# A nanobody against an Arthrobacter DUF6504 family protein

The most distinctive residue of this site was an aspartate on one of the target's strands, which arginines from both CDR2 and CDR3 of the starting nanobody reached. The target was a DUF6504 family protein from Arthrobacter. All structures and effects on binding described here came from computer prediction, not from the bench.

Target sequence: MLDVDERVVVRTTPDGRPLGFEWRDRQYRSTETPLRFYTRRPWWAEQSRIQKGIGPQVLETETWRITASGRGRSAERVFELVRDDADWVLARILG

Starting nanobody: QVQLVETGGGLVQPGGSLRLSCAASGFTVSSYSMGWARQVPGKGLEWVSRIFSDGYTSYQDSVKGRFTISRDNAKSTVYLQMNSLKPEDTAVYYCAKRWYSGGRLRVLWGQGTQVTVSS

This is the structural model for those sequences.
């Protein structure tokens, strides 16, 4: 497992499924059906300086696990891409 | 010691401008996603703007064209220029450092600075 934490540009289907992405000048293409899951992210629960809310503020982080290979002869790797509104982050590489 | 300190808030009339500053210490600002969030009285916390380590910026729809996030790496400071301010922009504004570690989003917040837009 390798933490990455880098913004990436992701190509998606019209309904938002990732098909591929560019990372460090290499194009990666999904080779299996990506899996989507959500992680719960309560902003206030991790930060003591922000007053606990008037009303609960729980943000779901849309995460995709994608098996992909680089163009050419690259071996497949498993990536975790996180979607935050219109922006995508490569959070980590699993294997 | 990692720390974020916001300054520049205050009272301003509708249509006015303010520039918020976020002084960072204990880490390299350009290595992380930085951003601003706000909490409107009686409402929840919402993201306003982000600047990524690669320099890309993004904005909440309601502030696009009026607000500009930037950073000065030499001064370890992130800015939010707020123009054409409206009463609905009244909130406590927080600077944030954002990063992913262990598959989870981590956020370090500043203390907040009050912005009040009123006649």
């Amino acid at each position: 497992m390798l933490d990455v934490d880098e913004r990436v540009v992701v190509r998606t289907t019209p309904d938002g499924r990732p098909l591929g992405f560019e990372w460090r000048d290499r194009q990666y293409r999904s080779t299996e059906t990506p899996l989507r899951f959500y992680t719960r992210r309560p902003w206030w629960a991790e930060q003591s300086r922000i007053q606990k809310g008037i009303g609960p503020q729980v943000l779901e982080t849309e995460t995709w696990r994608i098996t992909a290979s680089g163009r050419g002869r690259s071996a497949e790797r498993v990536f975790e891409l996180v979607r935050d509104d219109a922006d995508w982050v490569l959070a980590r590489i699993l294997g | 010691q990692v720390q974020l300190v916001e300054t520049g808030g205050g009272l301003v009339q509708p249509g006015g401008s303010l520039r918020l500053s976020c002084a960072a210490s204990g880490f390299t600002v350009s290595s992380y996603s930085m951003g601003w969030a706000r909490q409107v009285p009686g409402k929840g916390l919402e993201w306003v703007s982000r600047i990524f380590s690669d320099g890309y910026t993004s904005y909440q729809d309601s502030v696009k064209g009026r607000f500009t996030i930037s950073r000065d790496n030499a001064k370890s400071t992130v800015y939010l220029q707020m123009n054409s301010l409206k009463p609905e922009d009244t909130a406590v504004y927080y600077c944030a450092k954002r990063w992913y570690s262990g598959g989870r989003l981590r956020v370090l917040w500043g203390q907040g600075t009050q912005v009040t837009v009123s006649s």

Numbering runs sequentially along each chain, with no antibody scheme. The aspartate was target D84, and its partners were binder R98 and R50, the latter also pairing with target D85. Binder F52, D54 and Y56 gathered around target R7, while binder Y100 lay across target D5, V82, V89 and A91. In each round, a script mutated the best design so far, the incumbent.

## Round 1: V29I and R104T

Predicted affinity improved after V29I and R104T. Position 29, in CDR1, had no stable contact before or after. In CDR3, R104 had lacked a steady partner, and the threonine only grazed target R41. Elsewhere, binder L45 and L105 settled against target I50 and T61, respectively. Removing a positive charge near R41 may have helped, but the mutations were not separated. Both were carried forward.

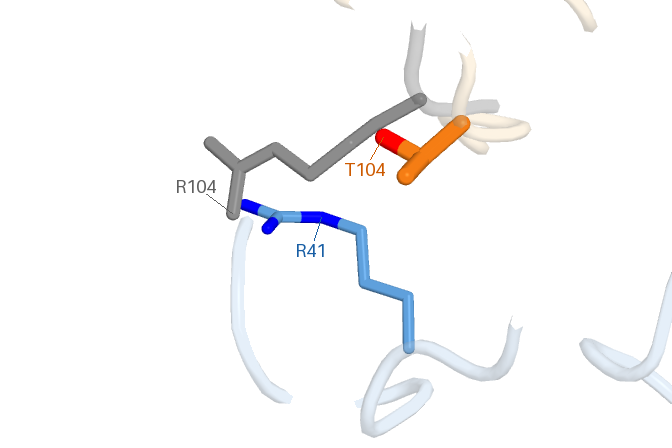
R104T beside target R41, with the old side chain gray, the new one orange and target residues blue. Here and below, any dashes link polar atoms that lie close in one sampled model; the text follows the consensus of the predictions, so the two can differ.

## Round 2: R50K

Adding R50K to the binder was predicted to tighten binding. In the incumbent, this CDR2 arginine paired only with target D84. Lysine rested against D84 and formed salt bridges to both it and target D85, suggesting that its compact charged tip fitted the adjacent carboxylates better. Binder F52 also closed onto D84, although binder L105 left target T61. K50 was kept.

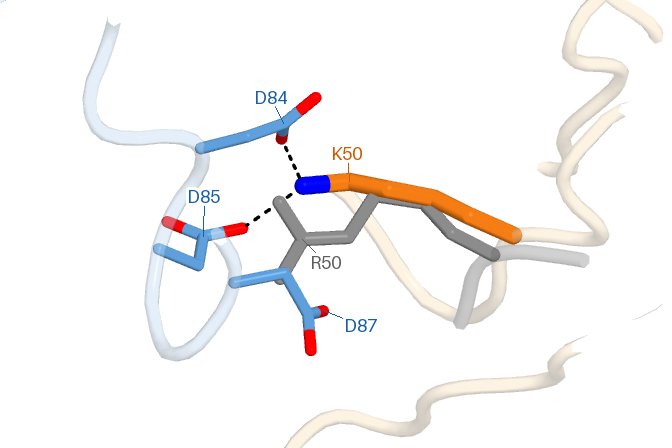
R50K with target D84, D85 and D87.

## Round 3: K50R and R106K

The K50R and R106K variant was expected to bind more weakly than the incumbent. Arginine at 50 again missed target D85, as it had before round 2. In CDR3, K106 lost the salt bridge that arginine had made to target E46, yet stayed near the positive charge of target R41. Both changes plausibly cost something, and neither was retained.

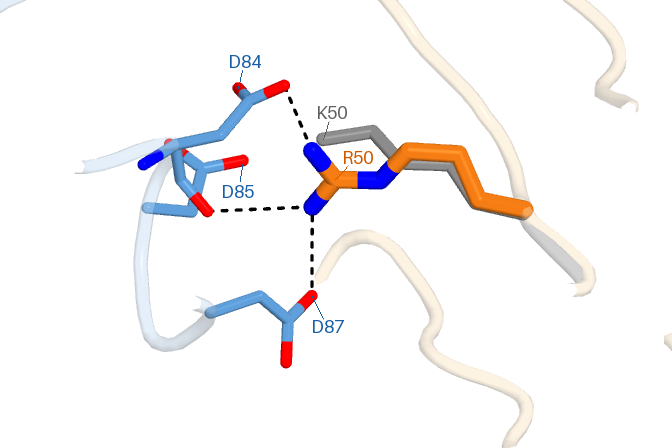
K50R with target D84, D85 and D87.

## Round 4: D54A and W99H

Computed affinity fell sharply after D54A and W99H. Binder D54, in CDR2, had leaned on target R7 and paired with its charge, whereas alanine made no lasting contact. Position 99, in CDR3, merely brushed target D5 with either ring. The missing salt bridge seemed the likelier cause, though the tryptophan might also have supported its own loop. The incumbent stood.

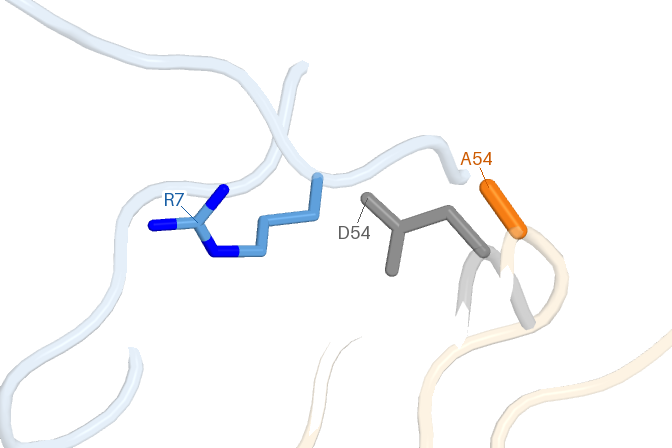
D54A beside target R7.

## Round 5: S101D and G102F

Introducing S101D and G102F was predicted to make binding much weaker. These CDR3 residues had both hydrogen-bonded to target D3, the glycine through its backbone. Those bonds disappeared, F102 lay against target M1, and the nanobody shifted on the target. An aspartate could have been repelled by D3, and a phenyl ring could have distorted a turn suited to glycine. Both were discarded.

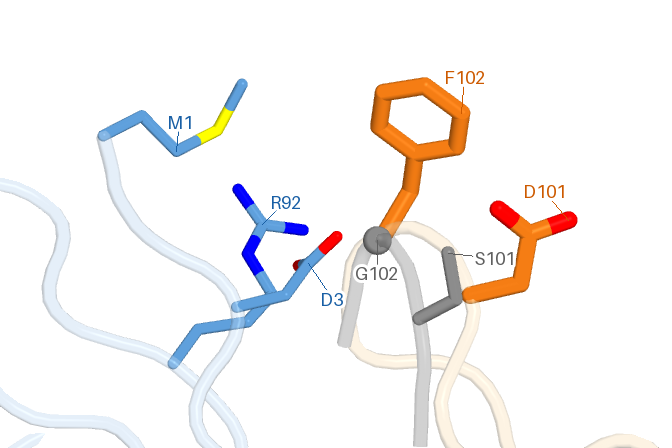
G102F and S101D with target M1, D3 and R92.

## Round 6: F52Y

The F52Y variant was expected to bind about as well as the incumbent. In CDR2, the phenylalanine had packed against target R7, D84 and D87. Tyrosine kept the packing with R7 and D87 and hydrogen-bonded to both aspartates. Those bonds perhaps only repaid the cost of stripping water from the polar groups. F52 stayed.

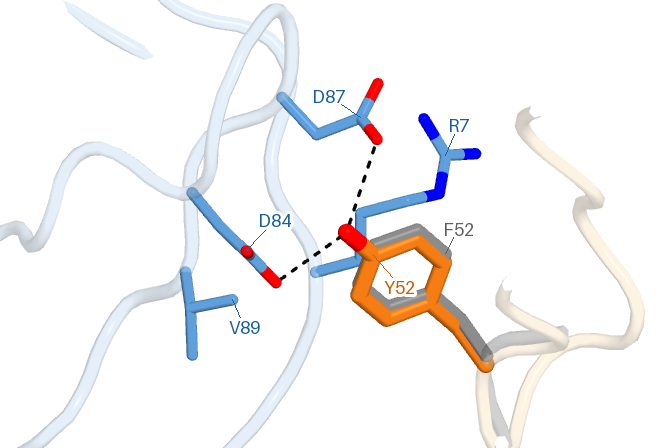
F52Y among target R7, D84, D87 and V89.

## Round 7: D54F and T104D

Modelled affinity dropped steeply after D54F and T104D. The variant could not be placed reliably, so its contacts were unknown. In the incumbent, D54 had paired with target R7 and T104 had rested on target T39. Losing the charge opposite R7 echoed round 4, but again a second mutation might have shared the blame. Neither was kept.

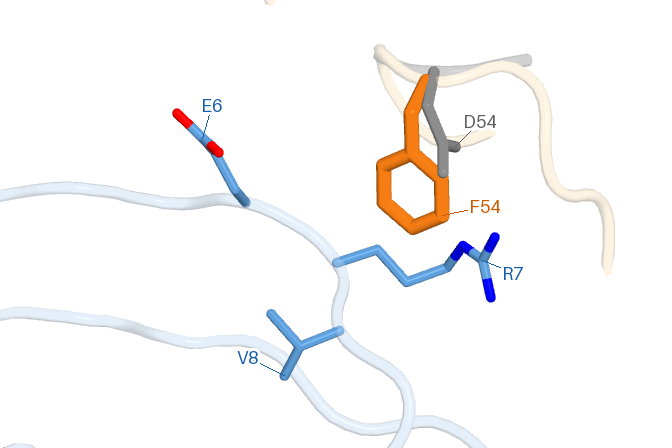
D54F near target E6, R7 and V8, with the variant laid onto the earlier design's pose.

## Round 8: S31N and F52Y

Adding S31N and F52Y made little difference to predicted binding. Position 31, in CDR1, found no consistent partner as serine or asparagine. Y52 repeated its hydrogen bonds to target D84 and D87, supporting the idea that a hydroxyl here was tolerated without much net benefit. The incumbent remained.

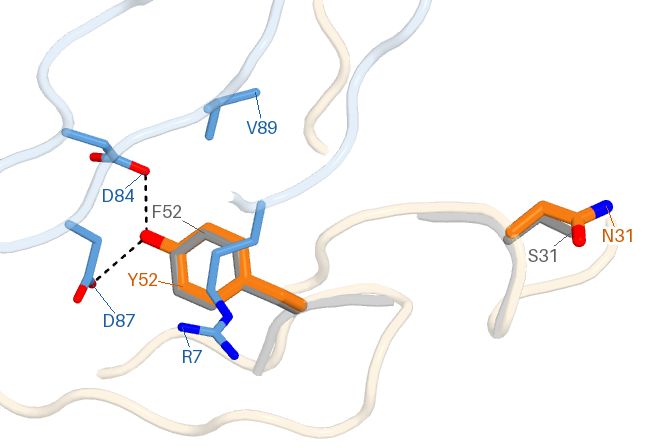
F52Y and S31N with target R7, D84, D87 and V89.

## Round 9: R98M

The R98M variant was expected to bind far more weakly than the incumbent. Methionine is long and flexible but uncharged, so it could not replace the salt bridge from this CDR3 arginine to target D84. No dependable binding geometry emerged. Because the mutation came alone, it was direct evidence that the modelled complex relied on R98, which was retained.

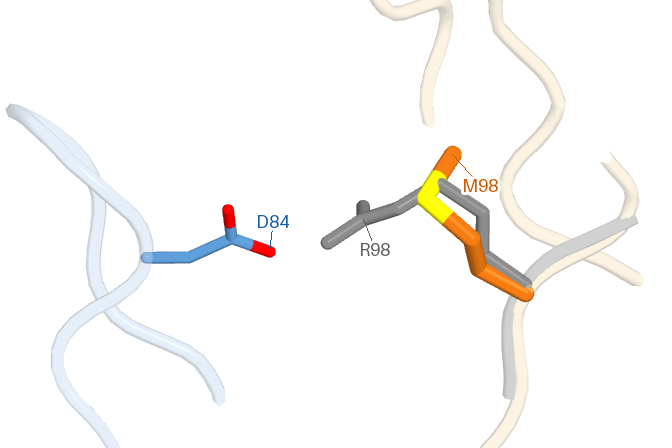
R98M beside target D84, with the variant laid onto the earlier design's pose.

## Round 10: F52W and V107I

Predicted affinity rose after F52W and V107I. Tryptophan preserved the packing against target R7, D84 and D87 and extended it to target V89. In CDR3, I107 skimmed target E46 and L59, as valine had, and now target W43 too. Binder Y100 gained a backbone hydrogen bond to target D5, while binder D54 kept its salt bridge to R7 but no longer packed there. The larger ring's reach offered a reasonable explanation, although a contribution from isoleucine could not be excluded. This variant became the incumbent.

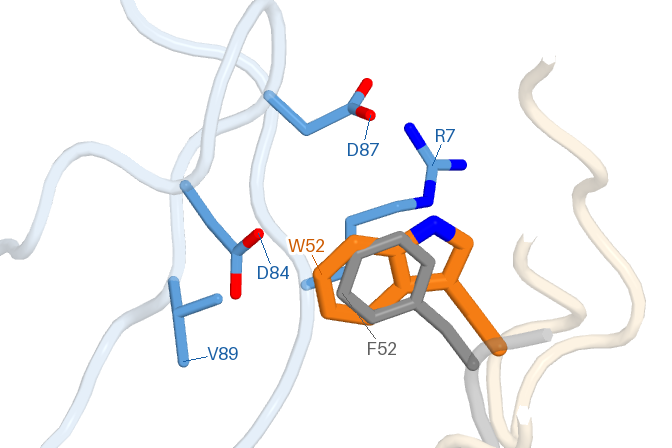
F52W among target R7, D84, D87 and V89.

## Round 11: Y100L and G103A

Putting Y100L and G103A into CDR3 was predicted to weaken binding. Leucine still covered target D5, V82, V89 and A91, but lacked the tyrosine's hydrogen bond to target D84. A103, like the glycine, made only glancing contacts. Nearby, binder S101 and G102 let go of target D3, so either mutation may have disturbed the loop. Both were dropped.

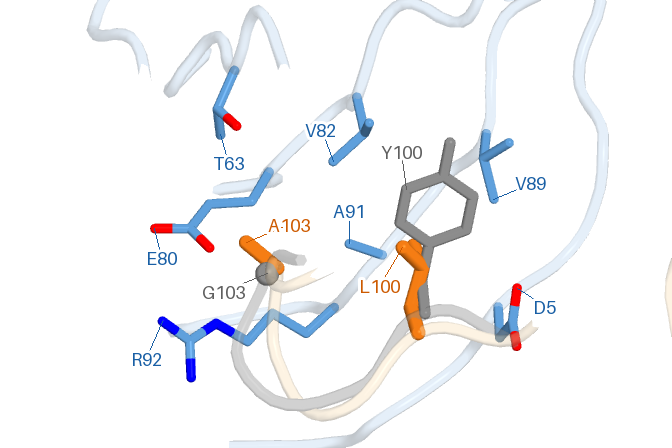
Y100L and G103A with target D5, T63, E80, V82, V89, A91 and R92.

## Round 12: W52K

The W52K variant was expected to show much weaker binding than the incumbent. Lysine formed salt bridges to target D84 and D87 but gave up the ring's packing against target R7, D84 and V89. Binder Y56 also came away from R7, and binder S58 traded target D87 for D85. Complementary charge apparently could not substitute for a broad aromatic face, and W52 stayed.

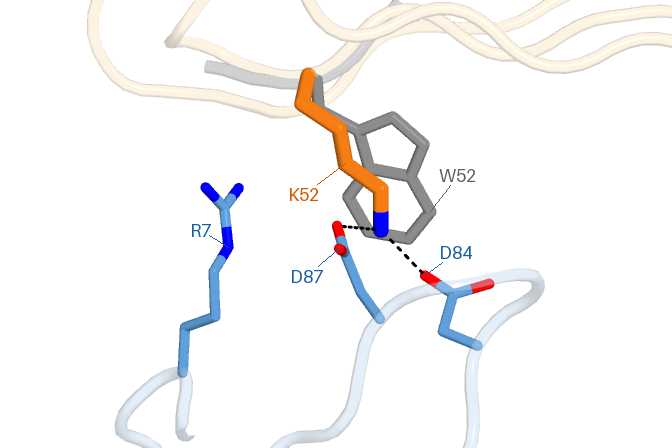
W52K with target R7, D84 and D87, the old binder laid onto the new pose.

## Round 13: R98K and W99Y

Computed affinity was greatly reduced after R98K and W99Y. K98 still paired with target D84, and Y99 grazed target D5 as tryptophan had, so the direct contacts did not explain the drop. The losses lay elsewhere, including hydrogen bonds from binder S58 to target D87 and from binder Y100 to D84. Either replacement might have unsettled its neighbours. The incumbent was unchanged.

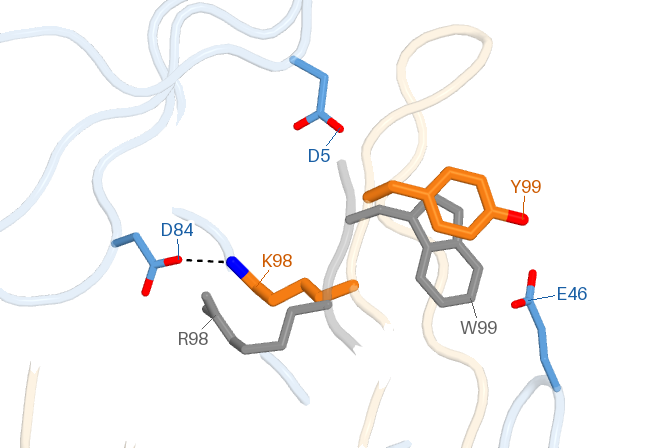
R98K and W99Y with target D5, E46 and D84.

## Round 14: W52R

Adding W52R was predicted to loosen binding severely. Where the ring had packed, arginine paired with target D87 but brought a positive charge close to target R7. The nanobody moved, and its D54 and Y56 both lost hold of R7. New framework contacts with target W43 and I54 evidently did not compensate. As with lysine, losing the ring probably mattered, and the mutation was rejected.

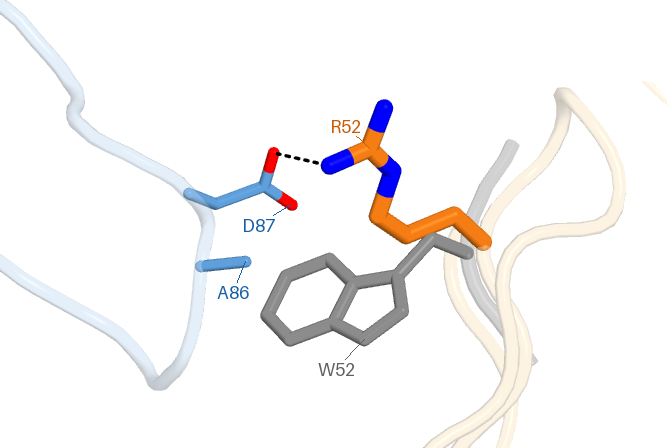
W52R with target A86 and D87, the old binder laid onto the new pose.

## Round 15: Y100F and I107P

The Y100F and I107P variant was expected to bind less well than the incumbent. F100 touched target D84 but could not hydrogen-bond to it, and it lost both the backbone bond to target D5 and the packing against target A91. Proline sat more firmly on target L59 than isoleucine had, and binder G103 and T104 gained hydrogen bonds. The missing hydroxyl or proline's backbone constraint may have outweighed those gains. Neither mutation was adopted.

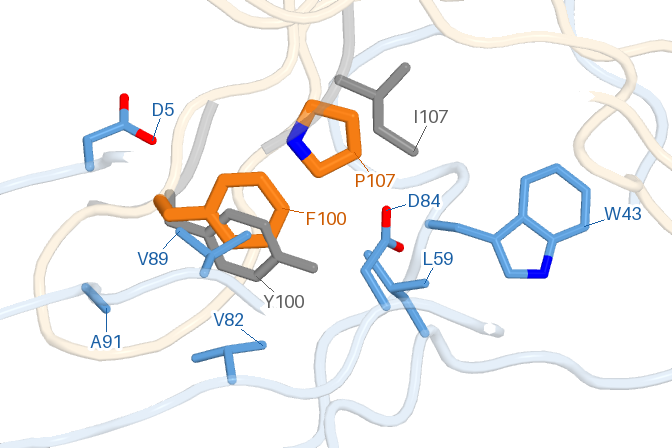
Y100F and I107P with target D5, W43, L59, V82, D84, V89 and A91.

## Round 16: T104Q

Predicted affinity was essentially unchanged after T104Q. By now the threonine lay against target T39 and R41, and glutamine kept only R41. This position seemed able to accept neutral polar side chains of different lengths. T104 remained.

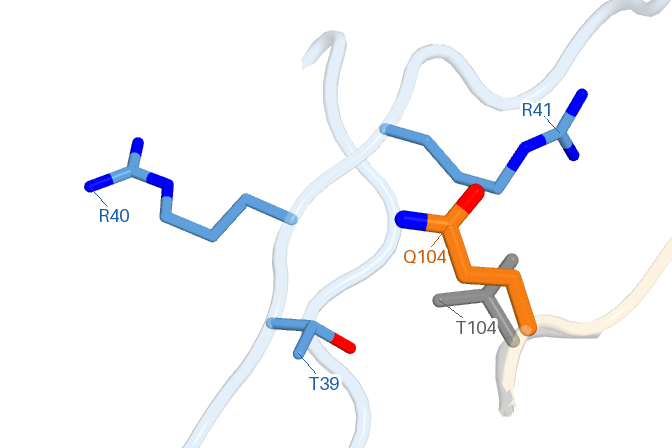
T104Q beside target T39, R40 and R41.

## Round 17: R106Y and I107P

Introducing R106Y and I107P was predicted to make binding weaker. Tyrosine preserved the packing against target R41 and E46 and removed the like charge near R41, but forfeited the salt bridge to E46. Proline again met target L59. Although CDR2 gained polar contacts, binder residues 100 to 102 lost their hydrogen bonds to target D5 and D3. Either mutation could have been responsible, and both were set aside.

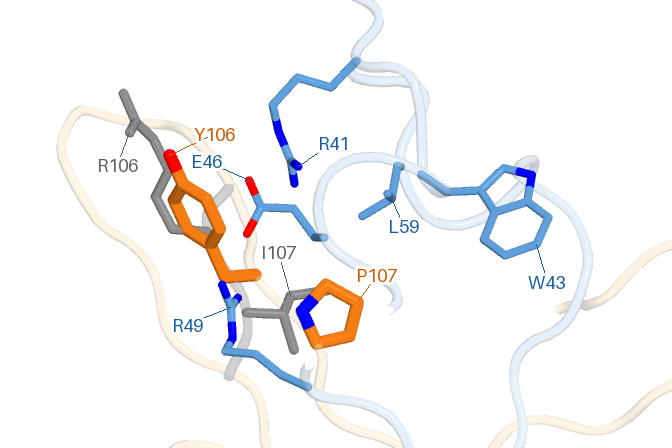
R106Y and I107P with target R41, W43, E46, R49 and L59.

## Round 18: W52D

The W52D variant was expected to bind far less well than the incumbent, and it had no trustworthy placement on the target. Aspartate removed the aromatic surface and would have put a negative charge beside target D84 and D87. Lost packing, perhaps compounded by repulsion, was the probable reason. Tryptophan was kept.

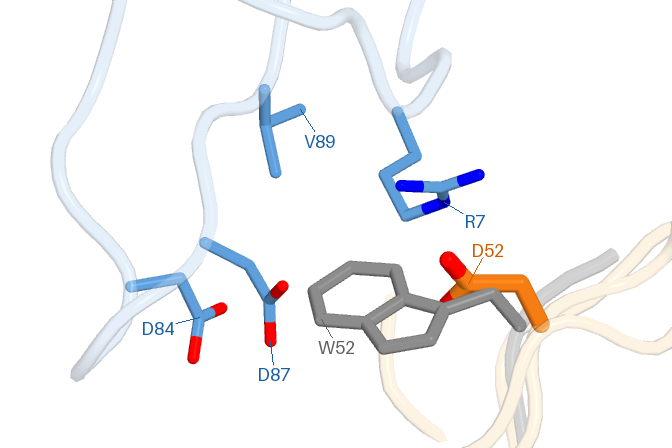
W52D among target R7, D84, D87 and V89, with the variant laid onto the earlier design's pose.

## Round 19: Y100N

Modelled affinity declined after Y100N. Asparagine kept the backbone bond to target D5, added another hydrogen bond there and still touched target A91. However, it no longer reached target V82, V89 or D84. This lone mutation suggested that tyrosine's value lay in spanning the hydrophobic patch and delivering a hydroxyl to D84. The incumbent held.

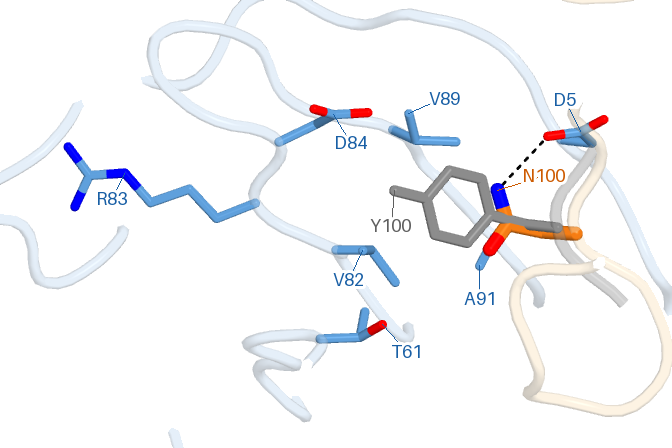
Y100N with target D5, T61, V82, R83, D84, V89 and A91.

## The resulting design and the target's preferences

The best design was the one from round 10, carrying V29I, R50K, F52W, R104T and V107I. It was predicted to bind far better than the starting nanobody, with a confidently modelled interface.

Final nanobody: QVQLVETGGGLVQPGGSLRLSCAASGFTISSYSMGWARQVPGKGLEWVSKIWSDGYTSYQDSVKGRFTISRDNAKSTVYLQMNSLKPEDTAVYYCAKRWYSGGTLRILWGQGTQVTVSS

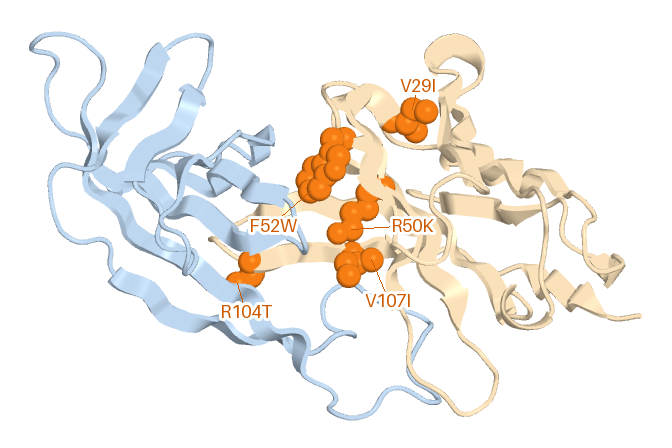
The whole final complex, with the target pale blue, the binder pale orange and the side chains that differ from the start as orange spheres.

The predictions favored positive charges facing the target's acidic pair: lysine at binder position 50 for target D84 and D85, and arginine at binder position 98 for D84. At binder position 52 they favored an aromatic ring against target R7, D84 and D87, with the best design's tryptophan also reaching target V89. Every charged replacement there was heavily penalized, even when it formed salt bridges. At binder position 100 they favored tyrosine, which combined hydrophobic packing with a hydrogen bond to D84.

Less firmly, since the evidence came from paired mutations, they favored binder D54 opposite target R7, binder R106 opposite target E46, and the small binder residues S101 and G102 beside target D3. Both variants with proline at binder position 107 fared worse. The binder's framework residues L45, Y94 and W109 covered target I50 but were never varied, while binder positions 31 and 104 showed some tolerance. Overall, the predictions argued against neutralizing the charged anchors, adding acid or bulk beside target D3, or trading aromatic packing for extra polar contacts.